# Changes to a minibinder against a bacterial acyl-CoA thioesterase

Target, a bacterial acyl-CoA thioesterase: MTELMLPNDANTLGNVLGGKVLHLVDIAAALAAHRHCRRQVVTASMDRVDFHHPVKIGQVMTLRASVNFVSRTSMEVGVKVLAENLMTGETRHTASAYATFVALDDLGHPTPVPPLEPVTDDDRRRMEEGQARRELRMAEIRRKKDRQSGSGRTESAR

Starting binder: SSPFERKLEEYKEVVREMPGITPEQRRAKIKFYDGFAEWAKEKGFRNPEELERAFLQYVREKLREVEKANQ

All structures and effects below were computed rather than measured, each outcome coming from a comparison of predicted complexes.

## Variant 1: A28I/L63E

In the starting design, which served as the first reference, A28 (helix 2) grazed target Q40 and L63 (helix 3) lay against target R72. When A28I/L63E was put into the binder, predicted affinity rose sharply, and the variant became the reference.

I28 reached target D106, while E63 formed a salt bridge with target R72, hydrogen-bonded to T73 and contacted P110. Both added bulk and charge pairing may have helped, but their contributions were not separated.

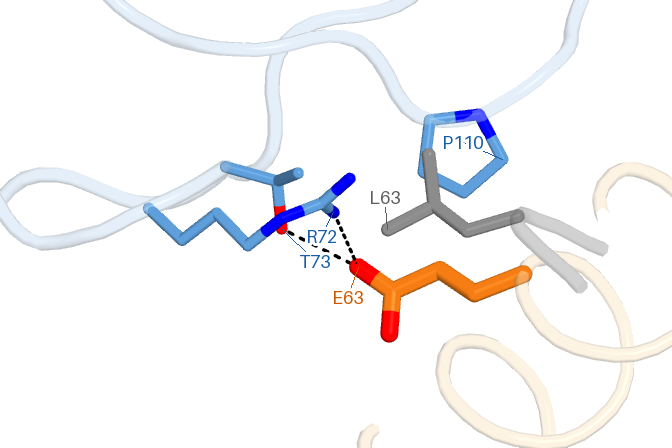
L63E beside target R72, T73 and P110, with the old side chain in gray, the new one in orange and target residues in blue. Here and below, any dashes link polar atoms that lie close in one sampled model; only those that persist from model to model count as bonds in the text.

## Variant 2: K29Y

Binder K29 (helix 2) rested on target Q40 and V42 and hydrogen-bonded to the V41 backbone. The variant was predicted to bind far more loosely than the reference and was discarded.

It could not be placed reliably on the target. A rigid ring probably could not mimic the slender, flexible lysine in reaching the backbone of this strand.

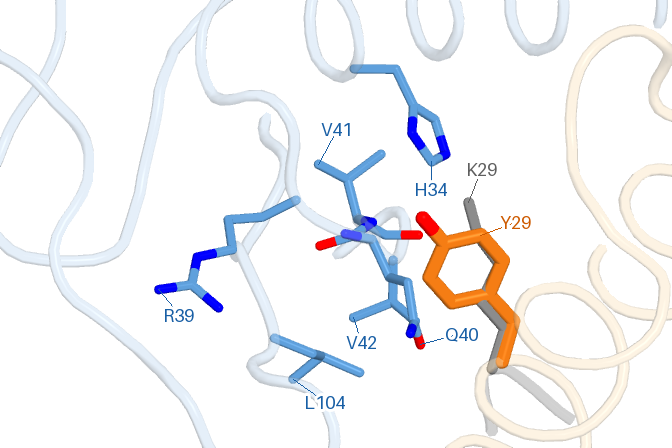
K29Y laid onto the earlier design's pose, near target Q40, V41 and V42.

## Variant 3: Y11H/V14I

In binder helix 1, Y11 contacted target T43 and hydrogen-bonded to the M46 backbone, while V14 sat against target H23, D26 and I27. With Y11H/V14I, modelled binding weakened, and the reference was retained.

H11 kept T43 but lost the hydrogen bond, and I14 lost I27. The binder's M18 contact with target L31 and its E63 salt bridge also disappeared. Either change could have disturbed the seating of helix 1.

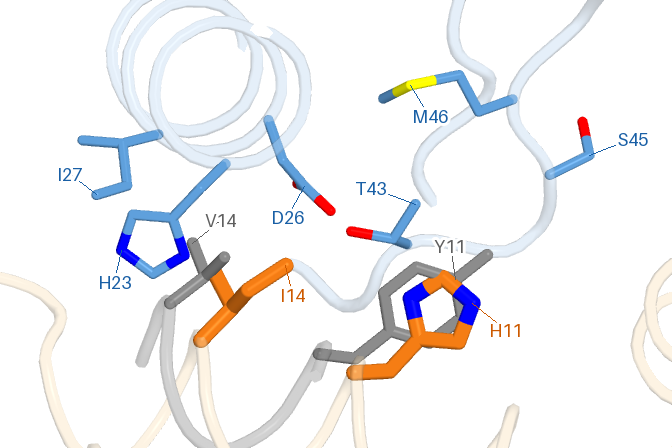
Y11H and V14I with target H23, D26, I27, T43 and M46.

## Variant 4: L56F

Binder L56 (helix 3) made only marginal contact with target A44 and I141. The predicted effect of L56F on binding was favorable, and the change was carried forward.

F56 packed against target A44, S74, T100 and V102, and neighboring binder F55 also gained contact with V102. The larger ring appeared to fill space over the target's strands that leucine had left open.

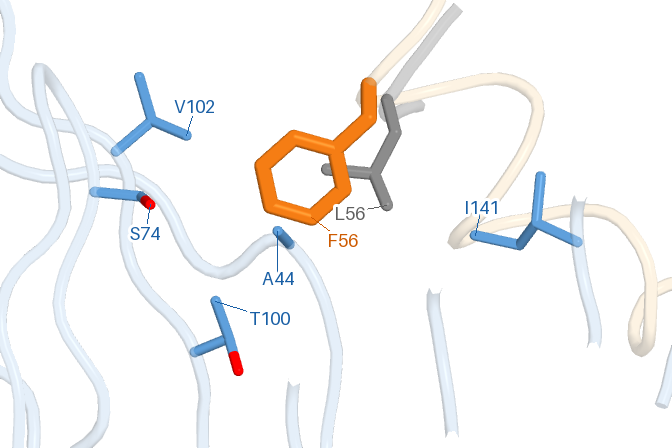
L56F among target A44, S74, T100, V102 and I141.

## Variant 5: I28H/E50H

Binder I28 lay against target D106, whereas E50 (helix 3) had no persistent partner on the target. Under I28H/E50H, computed binding was worse, and neither change was kept.

H28 only brushed target Q40 and D106, and H50 remained unengaged. Lost packing at position 28 was a plausible cause, although an effect of removing the charge at 50 could not be excluded.

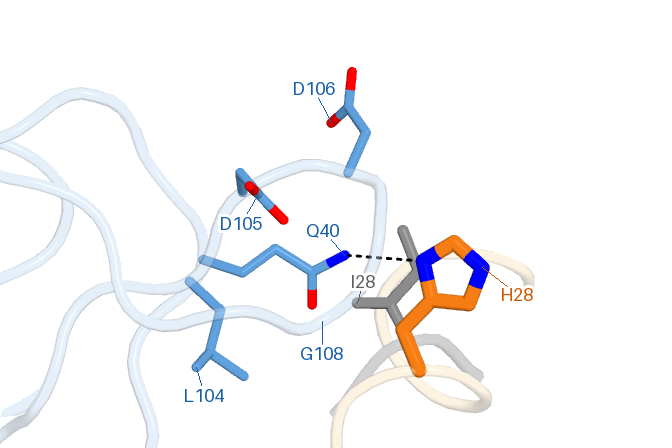
I28H near target Q40, L104 and D106.

## Variant 6: Q25Y/E63Y

Binder Q25 (helix 2) contacted target Q40, and E63 engaged target R72, T73 and P110. Putting Q25Y/E63Y into the binder lowered predicted affinity greatly, so the reference stood.

No dependable binding arrangement emerged. A bulky ring may have been hard to accommodate at either position, but the responsible change could not be identified.

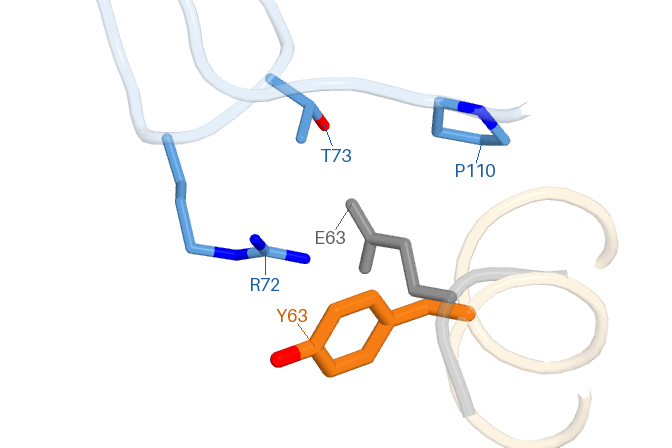
E63Y laid onto the earlier design's pose, beside target R72, T73 and P110.

## Variant 7: E52A

Binder E52 (helix 3) packed against and hydrogen-bonded to target S45, and formed a salt bridge with R137. The E52A variant was predicted to be on par with the reference and was not adopted.

A52 only skimmed target A44 and S45, and binder F56 lost contact with S74 and V102. The glutamate's polar bonds seemingly added little net benefit, perhaps because they were offset by the cost of shedding water.

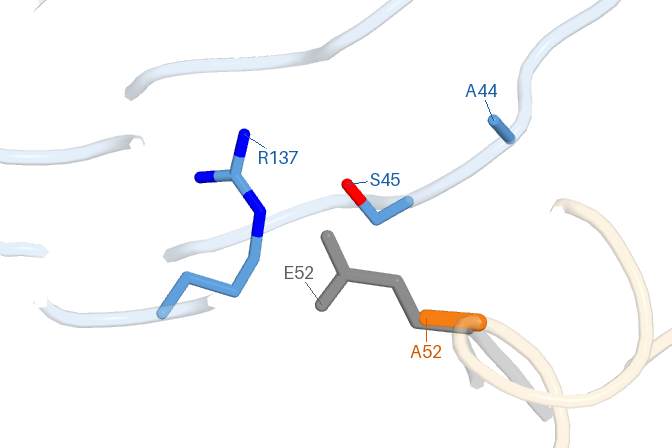
E52A with target A44, S45 and R137.

## Variant 8: Y11V

In the current reference, binder Y11 rested on target T43. With Y11V, predicted binding weakened severely, and tyrosine was retained.

V11 found no stable contact, and the binder shifted on the target. Binder V14 lost target D26 and I27, and E17 lost its hydrogen bond to target H23. Helix 2 picked up contacts with target Q40, L104 and L107, evidently without compensating. Valine was probably too short to brace helix 1 against the target strand.

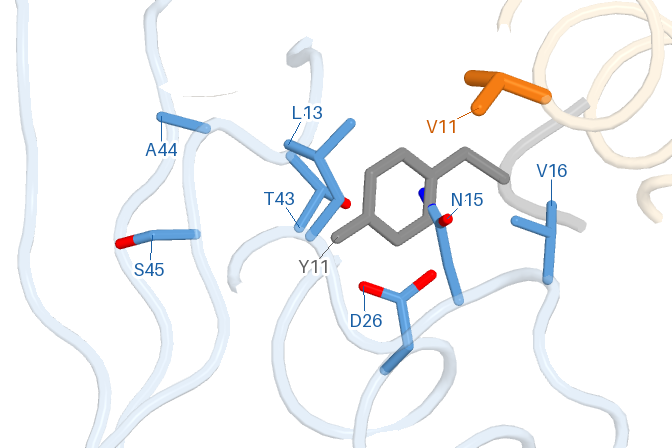
Y11V near target D26, T43, A44 and S45.

## Variant 9: E17M/F55Y

Binder E17 (helix 1) lay against and hydrogen-bonded to target H23, while F55 (helix 3) covered target V42, A44 and V102. The modelled effect of E17M/F55Y on binding was strongly detrimental, and the pair was dropped.

M17 did not engage the target. Y55 contacted target T43 and A44 and hydrogen-bonded to the T43 backbone, but left V42 and V102; binder F56 also lost V102. The missing H23 bond, a hydroxyl introduced into a nonpolar patch, or both could have been responsible.

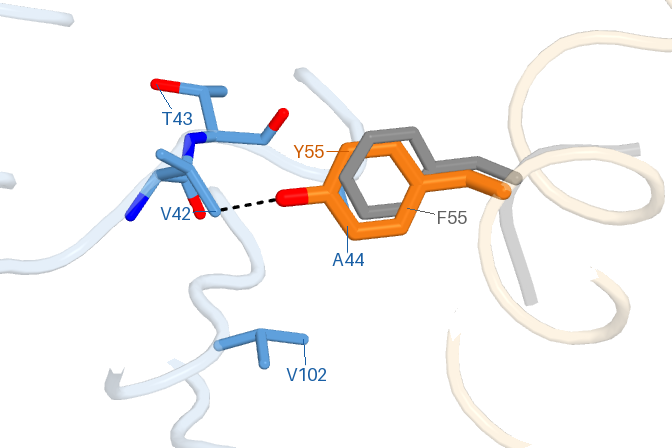
F55Y with target V42, T43, A44 and V102.

## Variant 10: V14I

Binder V14 nestled against H23, D26 and I27 on a target helix. Under V14I alone, predicted binding was worse, and valine stayed.

I14 retained only D26, suggesting that the site was too snug for an extra carbon. This change could therefore have accounted for the decline in variant 3, leaving the effect of Y11H uncertain.

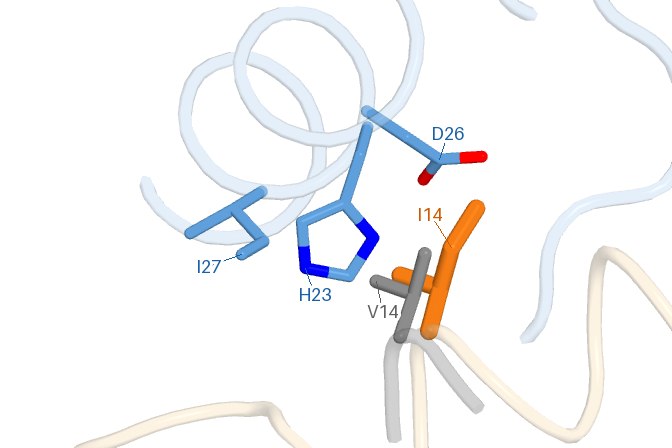
V14I against target H23, D26 and I27.

## Variant 11: E49K/F56L

Binder E49 (helix 3) had no lasting target contact in this reference, while F56 lay on target A44, S74, T100 and V102. When E49K/F56L was introduced, computed affinity fell, and the reference was unchanged.

Neither K49 nor L56 held a contact with the target. The result mirrored variant 4 and was consistent with the ring at 56 filling a gap, although the charge reversal at 49 may also have contributed.

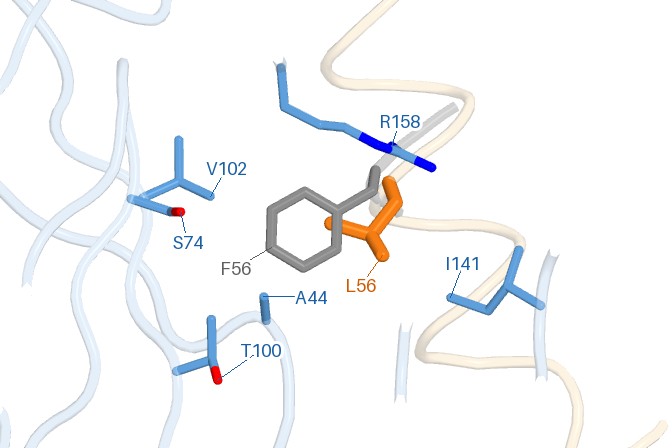
F56L among target A44, S74, T100 and V102.

## Variant 12: Q25E

Binder Q25 packed against target Q40. The Q25E variant was expected to bind about as tightly as the reference and was not carried forward.

E25 preserved the contact. The two side chains are nearly identical in shape, so size may have mattered more than charge here.

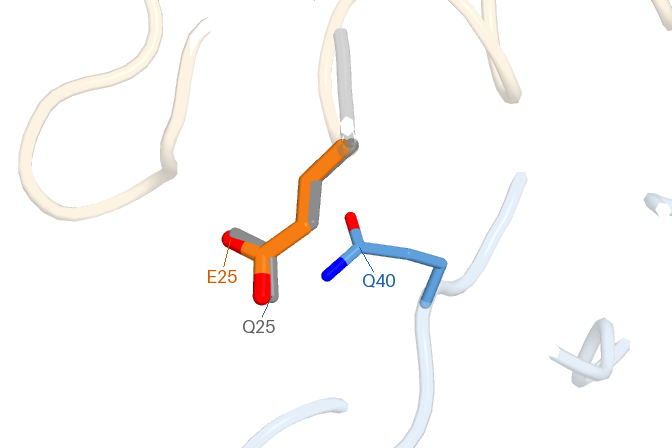
Q25E beside target Q40.

## Variant 13: P19L/E63L

P19, in the loop after binder helix 1, lightly touched target I27 and L31, and E63 engaged target R72, T73 and P110. With P19L/E63L, modelled binding weakened drastically, and both changes were rejected.

The complex had no reliable geometry. Leucine at 63 had been compatible with a defined complex in the starting design, so loss of the loop-stiffening proline was a reasonable suspect. The polar contacts at 63 were removed at the same time, however, and may have shared responsibility.

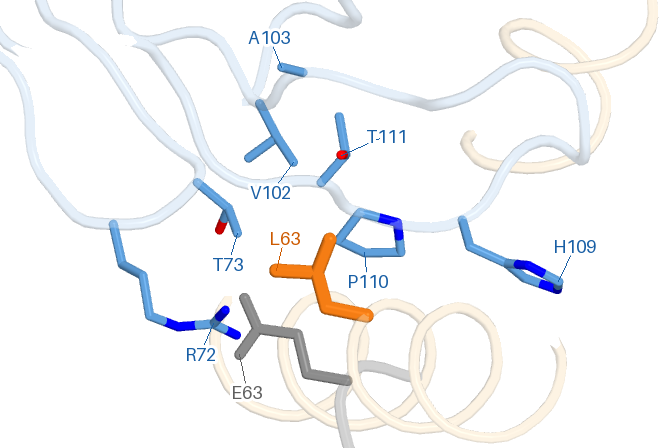
E63L laid onto the earlier design's pose, near target R72, T73 and P110.

## Variant 14: R53F/F55M

Binder R53 (helix 3) had only glancing contact with target I141 and E155, while F55 covered target V42, A44 and V102. The predicted effect of R53F/F55M on binding was favorable, and this variant became the reference.

F53 packed along a target helix at M138, I141 and K145, and M55 lay on target T43, A44 and V102. Binder E50 gained a salt bridge with target K145. Binder L51 and E52 reached target A44 as F56 left it, and E63 lost target T73 and P110. The ring at 53 plausibly covered nonpolar surface while removing a positive charge near K145, and flexible methionine may have eased the repacking. Neither change was tested alone.

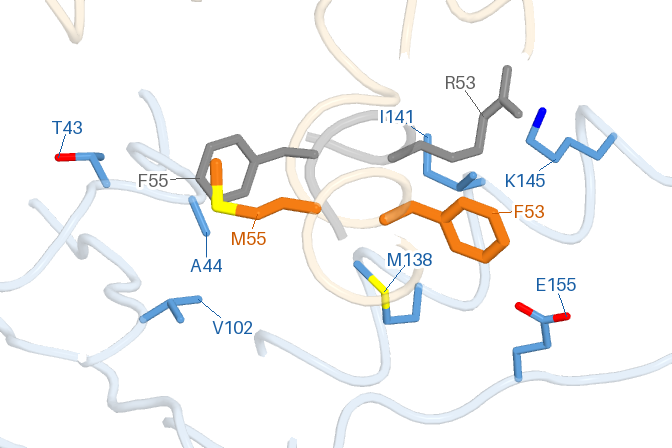
R53F and F55M with target T43, A44, V102, M138, I141 and K145.

## Variant 15: Y11F

Binder Y11 now contacted target T43 and S45 and hydrogen-bonded to the M46 backbone. Under Y11F, predicted binding was essentially unaffected, and tyrosine was kept.

F11 lacked the hydrogen bond but lay across target T43, A44 and S45. Together with the result for valine, this suggested that the ring mattered more than its hydroxyl.

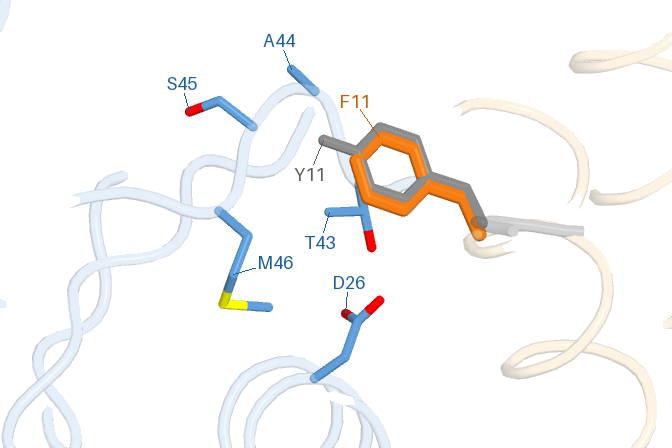
Y11F with target T43, A44, S45 and M46.

## Variant 16: E49N/E63K

Binder E49 and E63 formed salt bridges with target K144 and R72, respectively. When E49N/E63K was put into the binder, predicted affinity held, and the reference remained in place.

N49 only grazed target I141 and K144, while K63 packed against target T73 and P110. Neither salt bridge appeared essential, though the new packing may have offset their loss. The large effects in variants 1, 6 and 13 were thus unlikely to reflect the R72 salt bridge alone.

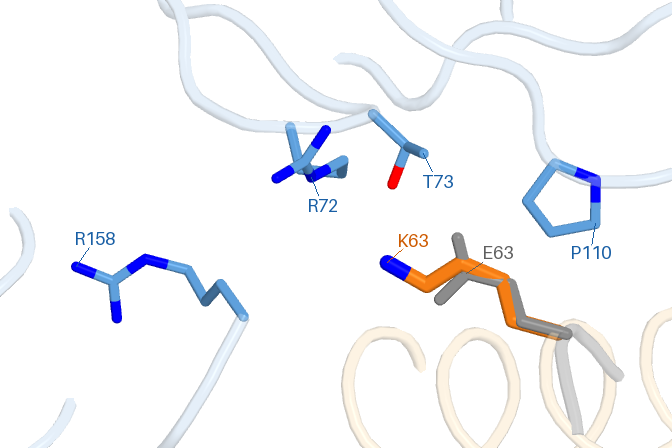
E63K beside target R72, T73 and P110.

## Final design

The best design was variant 14, carrying A28I/R53F/F55M/L56F/L63E. It had a confidently modelled interface and was predicted to bind far better than the starting design.

Final binder: SSPFERKLEEYKEVVREMPGITPEQRRIKIKFYDGFAEWAKEKGFRNPEELEFAMFQYVREKEREVEKANQ

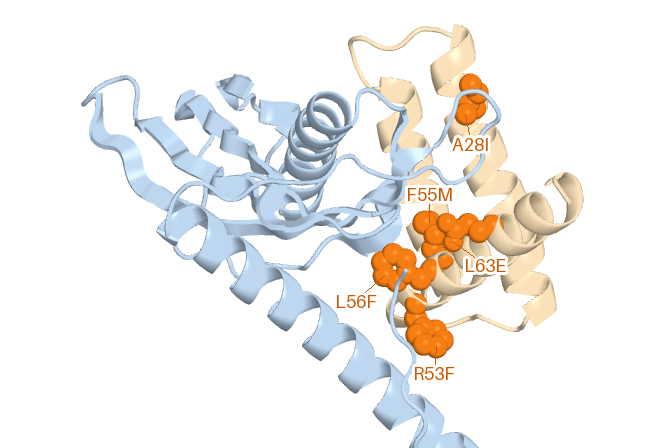
The whole final complex, with the target in pale blue, the binder in pale orange and side chains that differ from the start as orange spheres.

## What the predictions favored

The predictions favored close nonpolar packing of binder helix 3 over the target's strands and adjacent helix. Phenylalanine at 56, finally against target S74, T100, R134 and M138, was the best-supported gain. Phenylalanine at 53, against target M138, I141 and K145, was favored together with methionine at 55, over target A44 and V102.

Elsewhere, the models preferred tyrosine or phenylalanine at binder position 11 against target T43, a compact valine at 14 against target H23, D26 and I27, and lysine at 29 reaching the target V41 backbone. Paired changes gave weaker support for glutamate at 17 beside target H23, proline at 19 and isoleucine at 28 against target D106.

The salt bridges from binder positions 49, 52 and 63 appeared dispensable. Position 63 accepted glutamate or lysine, and position 25 glutamine or glutamate. The predictions argued against valine at 11, isoleucine at 14, leucine at 56 and tyrosine at 29, and against the combinations Y11H/V14I, I28H/E50H, Q25Y/E63Y, E17M/F55Y and P19L/E63L. Extra bulk seemed most useful where a side chain had previously fallen short of the target, and risky where the fit was already close.